# Design review: a minibinder for a bacterial cyclophilin-like domain-containing protein

Target sequence: MKRPSLPLLLLLLLLSGTGACENDSSEPANLPTMSTRLRIRIGSDTFTATLFDNPSSAAFVARLPLTVAMSELNSNEKYYDFATGLPTNATNPGTIQAGDLMLYGSETLVLFYKSVATSYRYTRLGRIDNPARLAAALGAGSVTVTFEL

Starting binder sequence: NEADLASMTPAEKLARARRLQAEIRRRGGRGTGELKAELRATLGSDDASKMSMSQYDRSRELAYSIDQ

Predicted structure:
Amino acid sequence: MKRPSLPLLLLLLLLSGTGACENDSSEPANLPTMSTRLRIRIGSDTFTATLFDNPSSAAFVARLPLTVAMSELNSNEKYYDFATGLPTNATNPGTIQAGDLMLYGSETLVLFYKSVATSYRYTRLGRIDNPARLAAALGAGSVTVTFEL
Amino acid sequence: NEADLASMTPAEKLARARRLQAEIRRRGGRGTGELKAELRATLGSDDASKMSMSQYDRSRELAYSIDQ
Repeated sequence: MKRPSLPLLLLLLLLSGTGACENDSSEPANLPTMSTRLRIRIGSDTFTATLFDNPSSAAFVARLPLTVAMSELNSNEKYYDFATGLPTNATNPGTIQAGDLMLYGSETLVLFYKSVATSYRYTRLGRIDNPARLAAALGAGSVTVTFEL
Repeated sequence: NEADLASMTPAEKLARARRLQAEIRRRGGRGTGELKAELRATLGSDDASKMSMSQYDRSRELAYSIDQ
């Protein structure tokens, strides 16, 4: 029967490296540490959103502070077209949740305030943490929205 | 006309929106501000819960392309 000599080599490494557990890599500095927090002001209401950690949300942050008139669509979303696009990574979310902040194509910022199934592809930017008052704050029709850190 | 929009079905609103888009495109962007405002008002008067998925998809396509 073959006896692997590998255990002897591993034992020697373990003996010579009693601090082998001390050569563990310091990995935390290579990872994104946290998502960016965003404030969304609508009239007298303020919402906190969490931005996803991706190149599109980072480019969106570079546009802040942003105060824009957003247009109503279909009683479930407000939208605004940037003059200059953002980076994209469009995917089909299947179901949109109230409070989702999305990019359609490279130029259309979309804030959803109702949940809806979709076949469309969006780049995810972030989500409002507590969307319960969002629909009431947005109201009917066009609305001014401020995005800021 | 706000009263006229309130009486329209989703299909009628989409037909109106397509006519407005065609006119905006025919003018090549010149003098289209009022047409774009009418198009946004038409699309903004609807409710996704009262639309088929096909109507909803068409309304988003029209809205997302107004300034393109």

The site on this cyclophilin-like protein combines strand residues, including Glu72, Leu73, Asn76, Glu77, Tyr79 and Asp81, with loops bearing Asn74, Ser75 and Val116 through Tyr120. The 68-residue binder meets it mainly with helix 4 and the preceding loop. Every residue cited above position 68 belongs to the target, and the rest belong to the binder.

All structures and outcomes here are computed predictions, and none has been checked by experiment. Each candidate is made from the baseline, the best design up to that point, and compared with it.

Candidate 1. Arg40 to Gln is paired with Tyr56 to Phe. Arg40, in helix 3, grazes the target's Ser71, Glu72 and Tyr79. Tyr56, in helix 4, rests against Asn74, Asn76 and Val116 and hydrogen-bonds to Asn76. The predicted outcome is a loss of binding, and the baseline stands. No reliable pose emerges. Phe lacks the hydroxyl for the Asn76 bond, a plausible cost, but this pair cannot separate the two replacements.

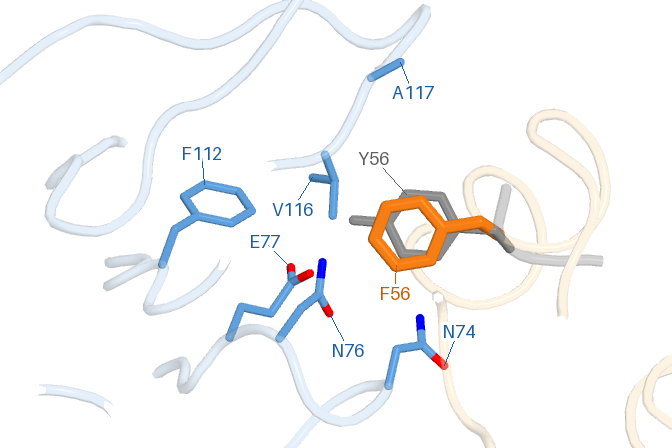
Tyr56 to Phe near the target's Asn74, Asn76 and Val116, with the old side chain gray, the new one orange and target residues blue. Here and below, any dashes link polar atoms that lie close in one sampled model; the text goes by what most predictions agree on, which may be fewer bonds.

Candidate 2. Asp57 to Phe changes a helix 4 residue that hydrogen-bonds to the target's Ser119 and meets Tyr120 through both packing and a backbone hydrogen bond. Predicted affinity turns out much lower, so Asp57 stays. The variant cannot be placed with confidence. A bulky ring probably suits this polar loop edge poorly, and it cannot replace the bond to Ser119.

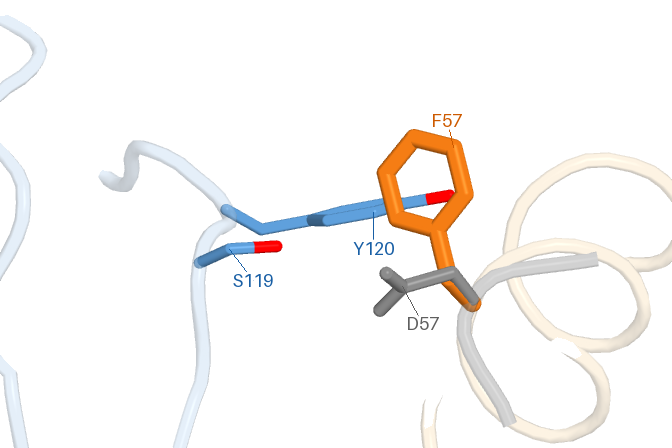
Asp57 to Phe beside the target's Ser119 and Tyr120.

Candidate 3. Asp46 to Glu and Asp47 to Leu alter the loop before helix 4. Asp46 hydrogen-bonds through its backbone to the target's Ser75, and Asp47 lies against the same serine. With both in place, modelled binding falls, and neither is kept. The pose is uncertain. The new side chains may disturb the loop's fit to Ser75, though either could be responsible.

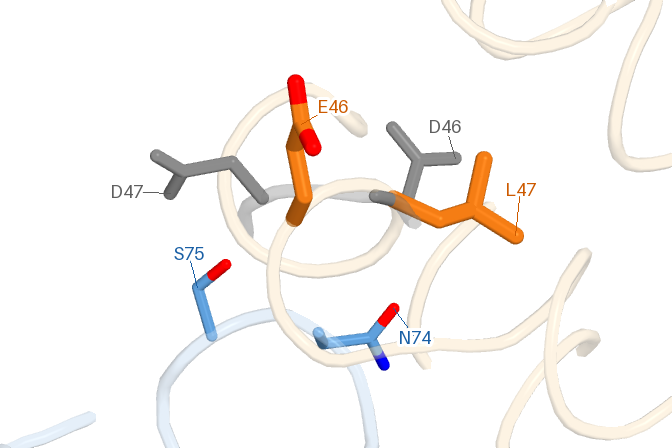
Asp46 to Glu and Asp47 to Leu near the target's Asn74 and Ser75.

Candidate 4. Gly44 to Ala adds a methyl group in helix 3, where glycine only brushes the target's Glu72 and Leu73. This binder is predicted to outperform the baseline by a wide margin, and it becomes the new baseline. Ala44 packs against Glu72, and the binder's Tyr64 gains packing on Glu77. The methyl likely fills a small gap, and alanine also favors a helix more than glycine does.

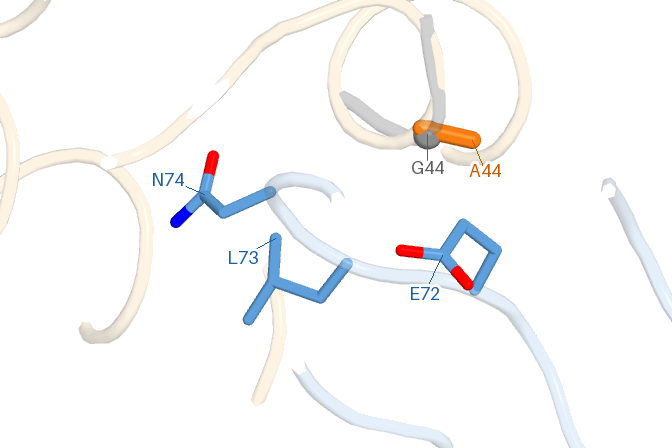
Gly44 to Ala with the target's Glu72, Leu73 and Asn74.

Candidate 5. Ile66 to Arg puts a charge in helix 4, where isoleucine has only a glancing contact with the target's Tyr79. The variant is computed to be much the weaker binder and is dropped. Arg66 forms a salt bridge with Glu107, Met53 packs on Ala117, Tyr56 bonds to Glu77, and Asp67 no longer crowds the like-charged Asp81. However, Tyr64 loses its packing on Glu77. These mostly attractive changes do not explain the result well; isoleucine may help support the binder's own fold.

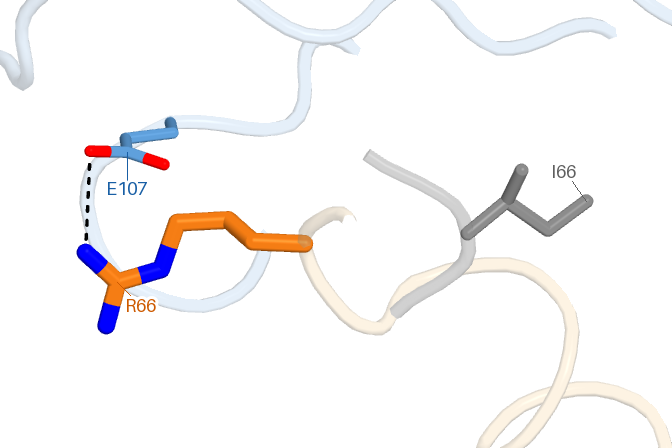
Ile66 to Arg beside the target's Glu107.

Candidate 6. Ser59 to Gly removes a helix 4 side chain that hydrogen-bonds to the target's Asn74. The expected outcome is a large loss of binding, so serine is retained. No dependable complex is obtained. Glycine gives up the hydroxyl and tends to loosen a helix, and both effects could matter.

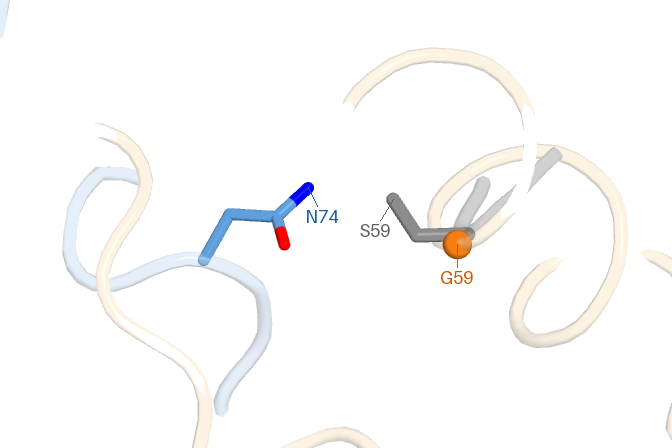
Ser59 to Gly next to the target's Asn74.

Candidate 7. Gln68 to Tyr changes the binder's C-terminal residue, which lightly touches the target's Asp81, Glu107 and Thr108. Modelled affinity turns out far lower, and the baseline is unchanged. The pose is unresolved, and such faint original contacts offer little explanation. An aromatic ring may be a poor match for this acidic, polar edge.

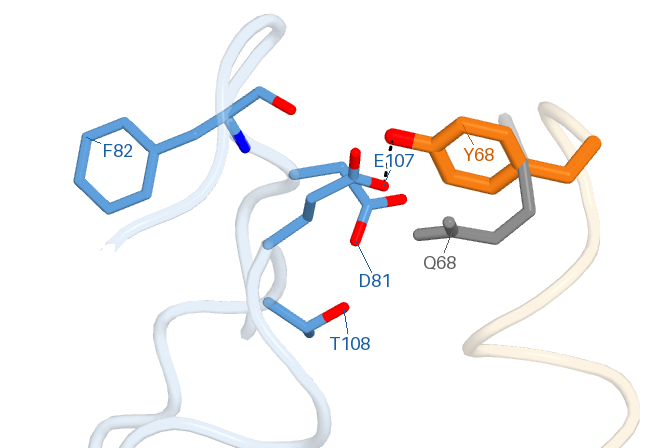
Gln68 to Tyr near the target's Asp81, Glu107 and Thr108.

Candidate 8. Asp46 to Leu comes with Arg58 to Glu. Asp46 holds the target's Ser75 through backbone hydrogen bonds, while Arg58, in helix 4, has no lasting target contact. With the pair in place, predicted binding rises, and both enter the baseline. Leu46 keeps one bond to Ser75 but loses the backbone-to-backbone one, and Asp47 stops packing there. Glu58 makes no stable contact either. The contacts do not account for the gain, and neither replacement can be credited alone.

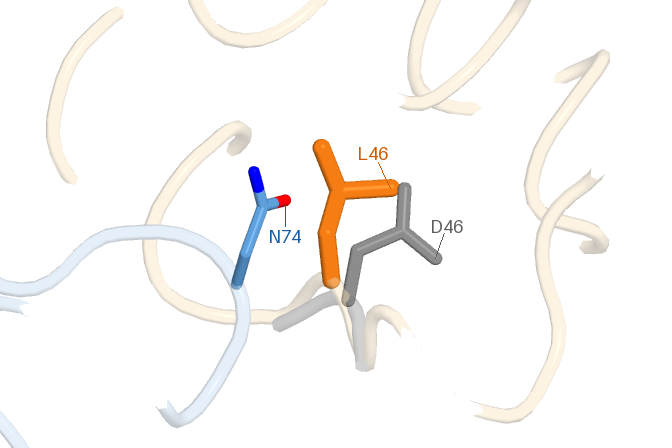
Asp46 to Leu beside the target's Asn74.

Candidate 9. Leu43 to Lys is combined with Asp67 to Val. Leu43, in helix 3, skims the target's Glu72, Leu73 and Asn74. Asp67, in the tail, lies against Asp81 despite their shared negative charge. This binder is predicted to underperform the baseline badly and is set aside. It has no trustworthy pose. Valine should remove the repulsion, but any benefit may be outweighed by losing Leu43's hydrophobic support or Asp67's fit.

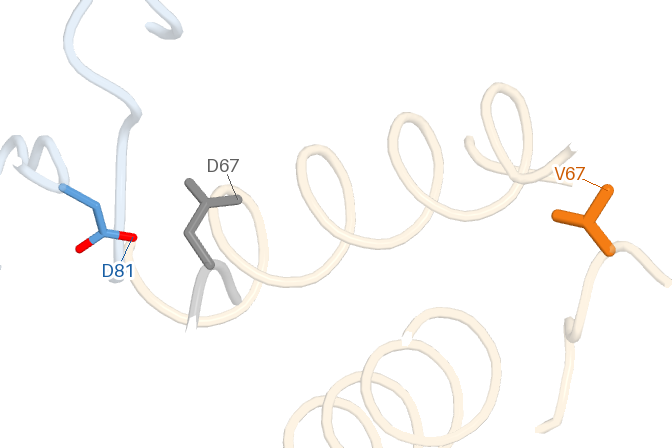
Asp67 to Val next to the target's Asp81.

Candidate 10. Ala44 to Pro changes the helix 3 residue packed against the target's Glu72. The variant is modelled as a far weaker binder, so alanine stays. Its placement is uncertain. Proline lacks a backbone amide hydrogen and restricts the chain, so it probably distorts the helix where it leads into the contact loop.

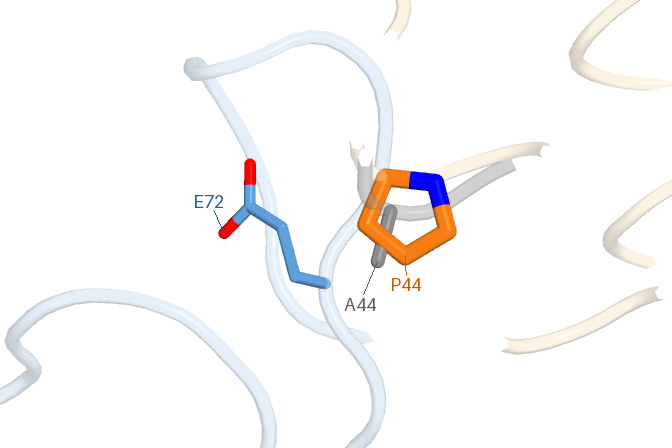
Ala44 to Pro beside the target's Glu72.

Candidate 11. Gln21 to Arg alters a helix 2 position with no persistent target contact. The computed outcome is a gain in binding, and Arg21 joins the baseline. It also stays clear of the target. Elsewhere, Leu46 packs on Asn74 and recovers the backbone-to-backbone bond with Ser75, Asp47 settles against Ser75 again, and Asp67 stops packing on Asp81. The effect appears indirect, perhaps through the binder's fold or overall charge.

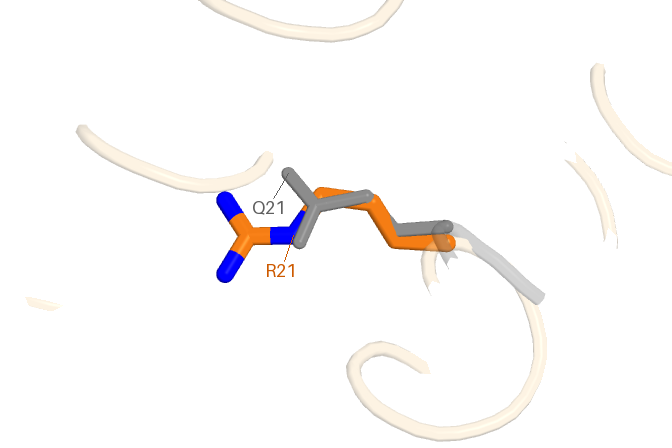
Gln21 to Arg, with no target residue close enough to be drawn.

Candidate 12. Leu46 to Met changes the loop residue that now packs on the target's Asn74 and bonds through its backbone to Ser75. Predicted affinity turns out lower, and leucine is kept. Met46 preserves the Ser75 bonds but loses the Asn74 packing, which the binder's Met51 picks up. The longer, more flexible side chain may seat less well against Asn74.

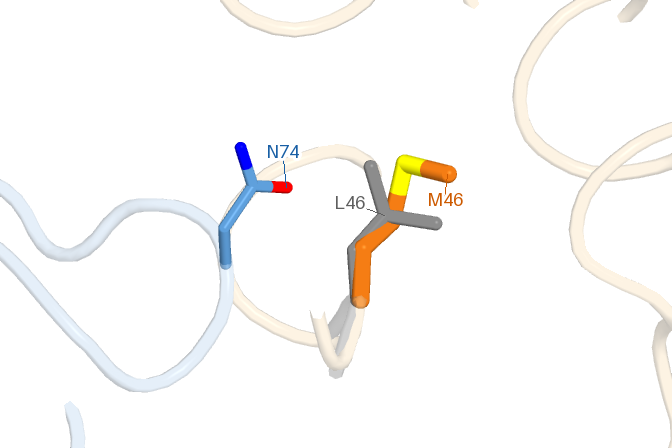
Leu46 to Met near the target's Asn74.

Candidate 13. Arg60 to Ser shortens a helix 4 residue that packs on the target's Leu73 and Tyr120 and hydrogen-bonds to Thr118. With serine in place, modelled binding falls steeply, and the baseline holds. No convincing pose is found. Arginine offers a long aliphatic stem for packing and a polar tip for bonding, and serine is probably too short to span both sides of the site.

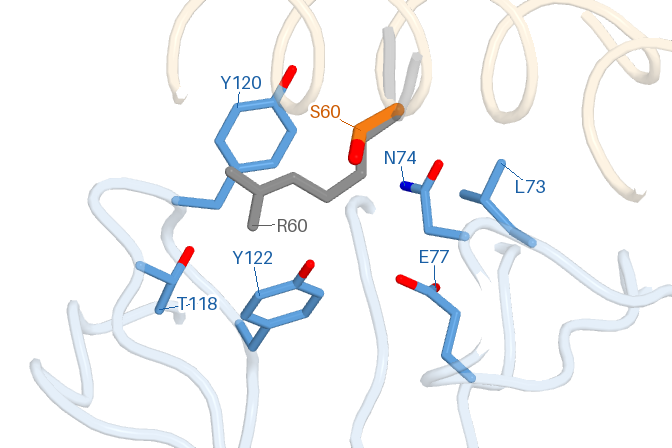
Arg60 to Ser among the target's Leu73, Thr118 and Tyr120.

Candidate 14. Leu46 to Ser puts a small polar residue where leucine meets the target's Asn74 and its backbone holds Ser75. This binder roughly matches the baseline in predicted binding, so Leu46 remains. Ser46 keeps both the Asn74 packing and the Ser75 bonds. Taken with the methionine result, this suggests that the loop's fit matters more here than hydrophobicity.

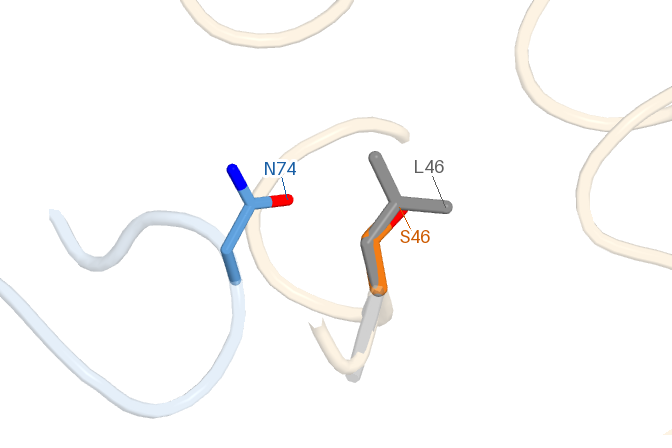
Leu46 to Ser beside the target's Asn74.

Candidate 15. Ala48 to Ser accompanies Glu61 to Arg. Ala48, in the loop, shares a backbone-to-backbone hydrogen bond with the target's Asn74, and the backbone of Glu61, in helix 4, bonds to Tyr120. The variant is expected to be much the weaker binder and is not carried forward. Ser48 adds contacts with Asn74 and Asn76, Tyr56 bonds to Glu77, and the backbones of Ser65 and Ile66 bond to Asp81. Yet Arg61 hardly reaches Tyr120, the loop loses part of its hold on Ser75, and Tyr64 no longer packs on Glu77. The interface seems to shift at the expense of established contacts, though neither replacement is isolated as the cause.

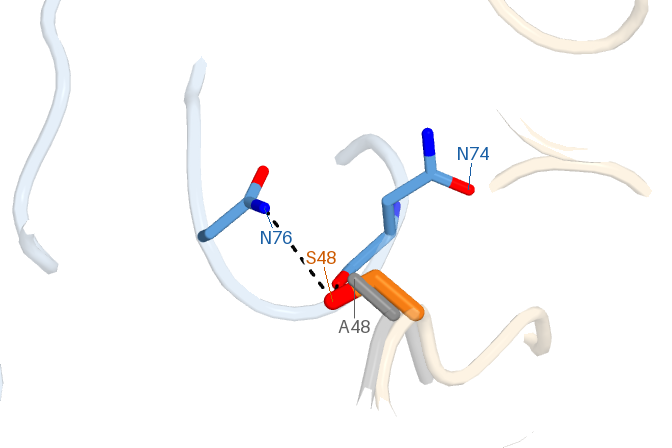
Ala48 to Ser with the target's Asn74 and Asn76.

Candidate 16. Tyr56 to Phe, on its own, removes the hydroxyl from a ring that packs on the target's Asn74 and Val116 and hydrogen-bonds to Asn76. The predicted outcome is a large loss of binding, and tyrosine stays. Phe56 retains only the Asn74 packing. Arg60 gains a salt bridge with Glu77, but Asp47 and Tyr64 lose their packing on Ser75 and Glu77, respectively. The hydroxyl likely holds the ring in position, which also fits candidate 1.

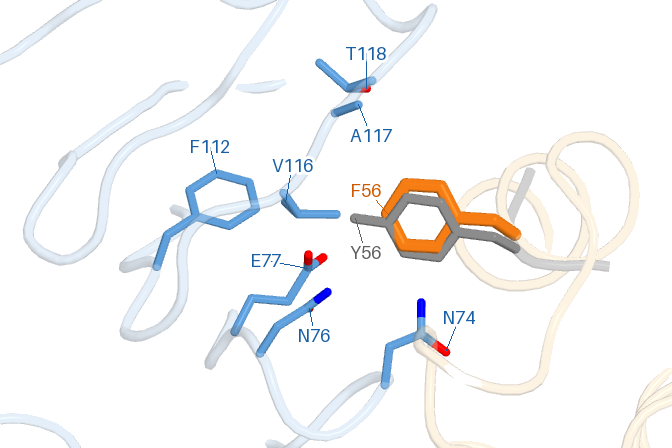
Tyr56 to Phe near the target's Asn74, Asn76 and Val116.

The best design is candidate 11, which carries Gln21 to Arg, Gly44 to Ala, Asp46 to Leu and Arg58 to Glu. It is predicted to bind far better than the starting design, with a confidently modelled interface.

Final binder sequence: NEADLASMTPAEKLARARRLRAEIRRRGGRGTGELKAELRATLASLDASKMSMSQYDESRELAYSIDQ

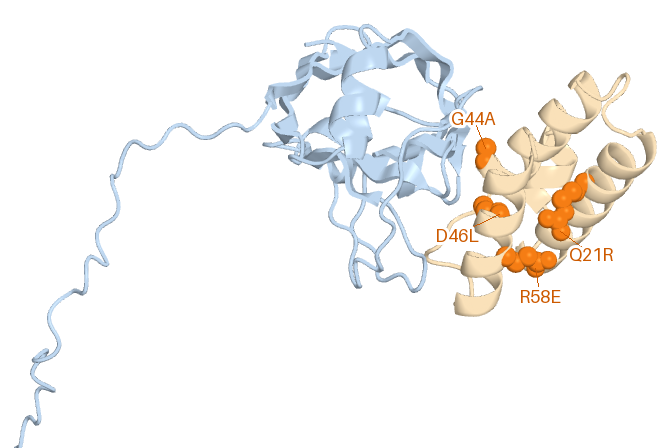
The final complex, with the target pale blue, the binder pale orange and the side chains that differ from the start as orange spheres.

The predictions favor a helix 4 that combines packing with well-placed polar groups: tyrosine at 56 for the target's Asn76 and Val116, aspartate rather than a bulky ring at 57 beside Tyr120, serine at 59 for Asn74, and arginine at 60 spanning Leu73, Thr118 and Tyr120. The binder's Ala63 rests on Leu73 and Tyr79, while Tyr64 bonds to Glu77 and Tyr122 and packs broadly on Tyr79, Tyr104, Thr108, Val110 and Tyr120. Neither position is varied here, so their importance is inferred from contacts.

Ahead of that helix, the models prefer a small, helix-forming alanine at 44 against Glu72, and a loop whose backbone at 46 and 48 pairs with Ser75 and Asn74. Leucine and serine serve about equally at 46. Arg21 helps from a distance, while Glu58 is supported only together with Leu46.

The predictions argue against proline at 44, methionine at 46, arginine at 66, tyrosine at 68, and trimming the polar side chains at 56, 59 or 60. New salt bridges and hydrogen bonds are not enough to raise predicted affinity: the variants that add them while losing Tyr64's packing on Glu77 all fare much worse.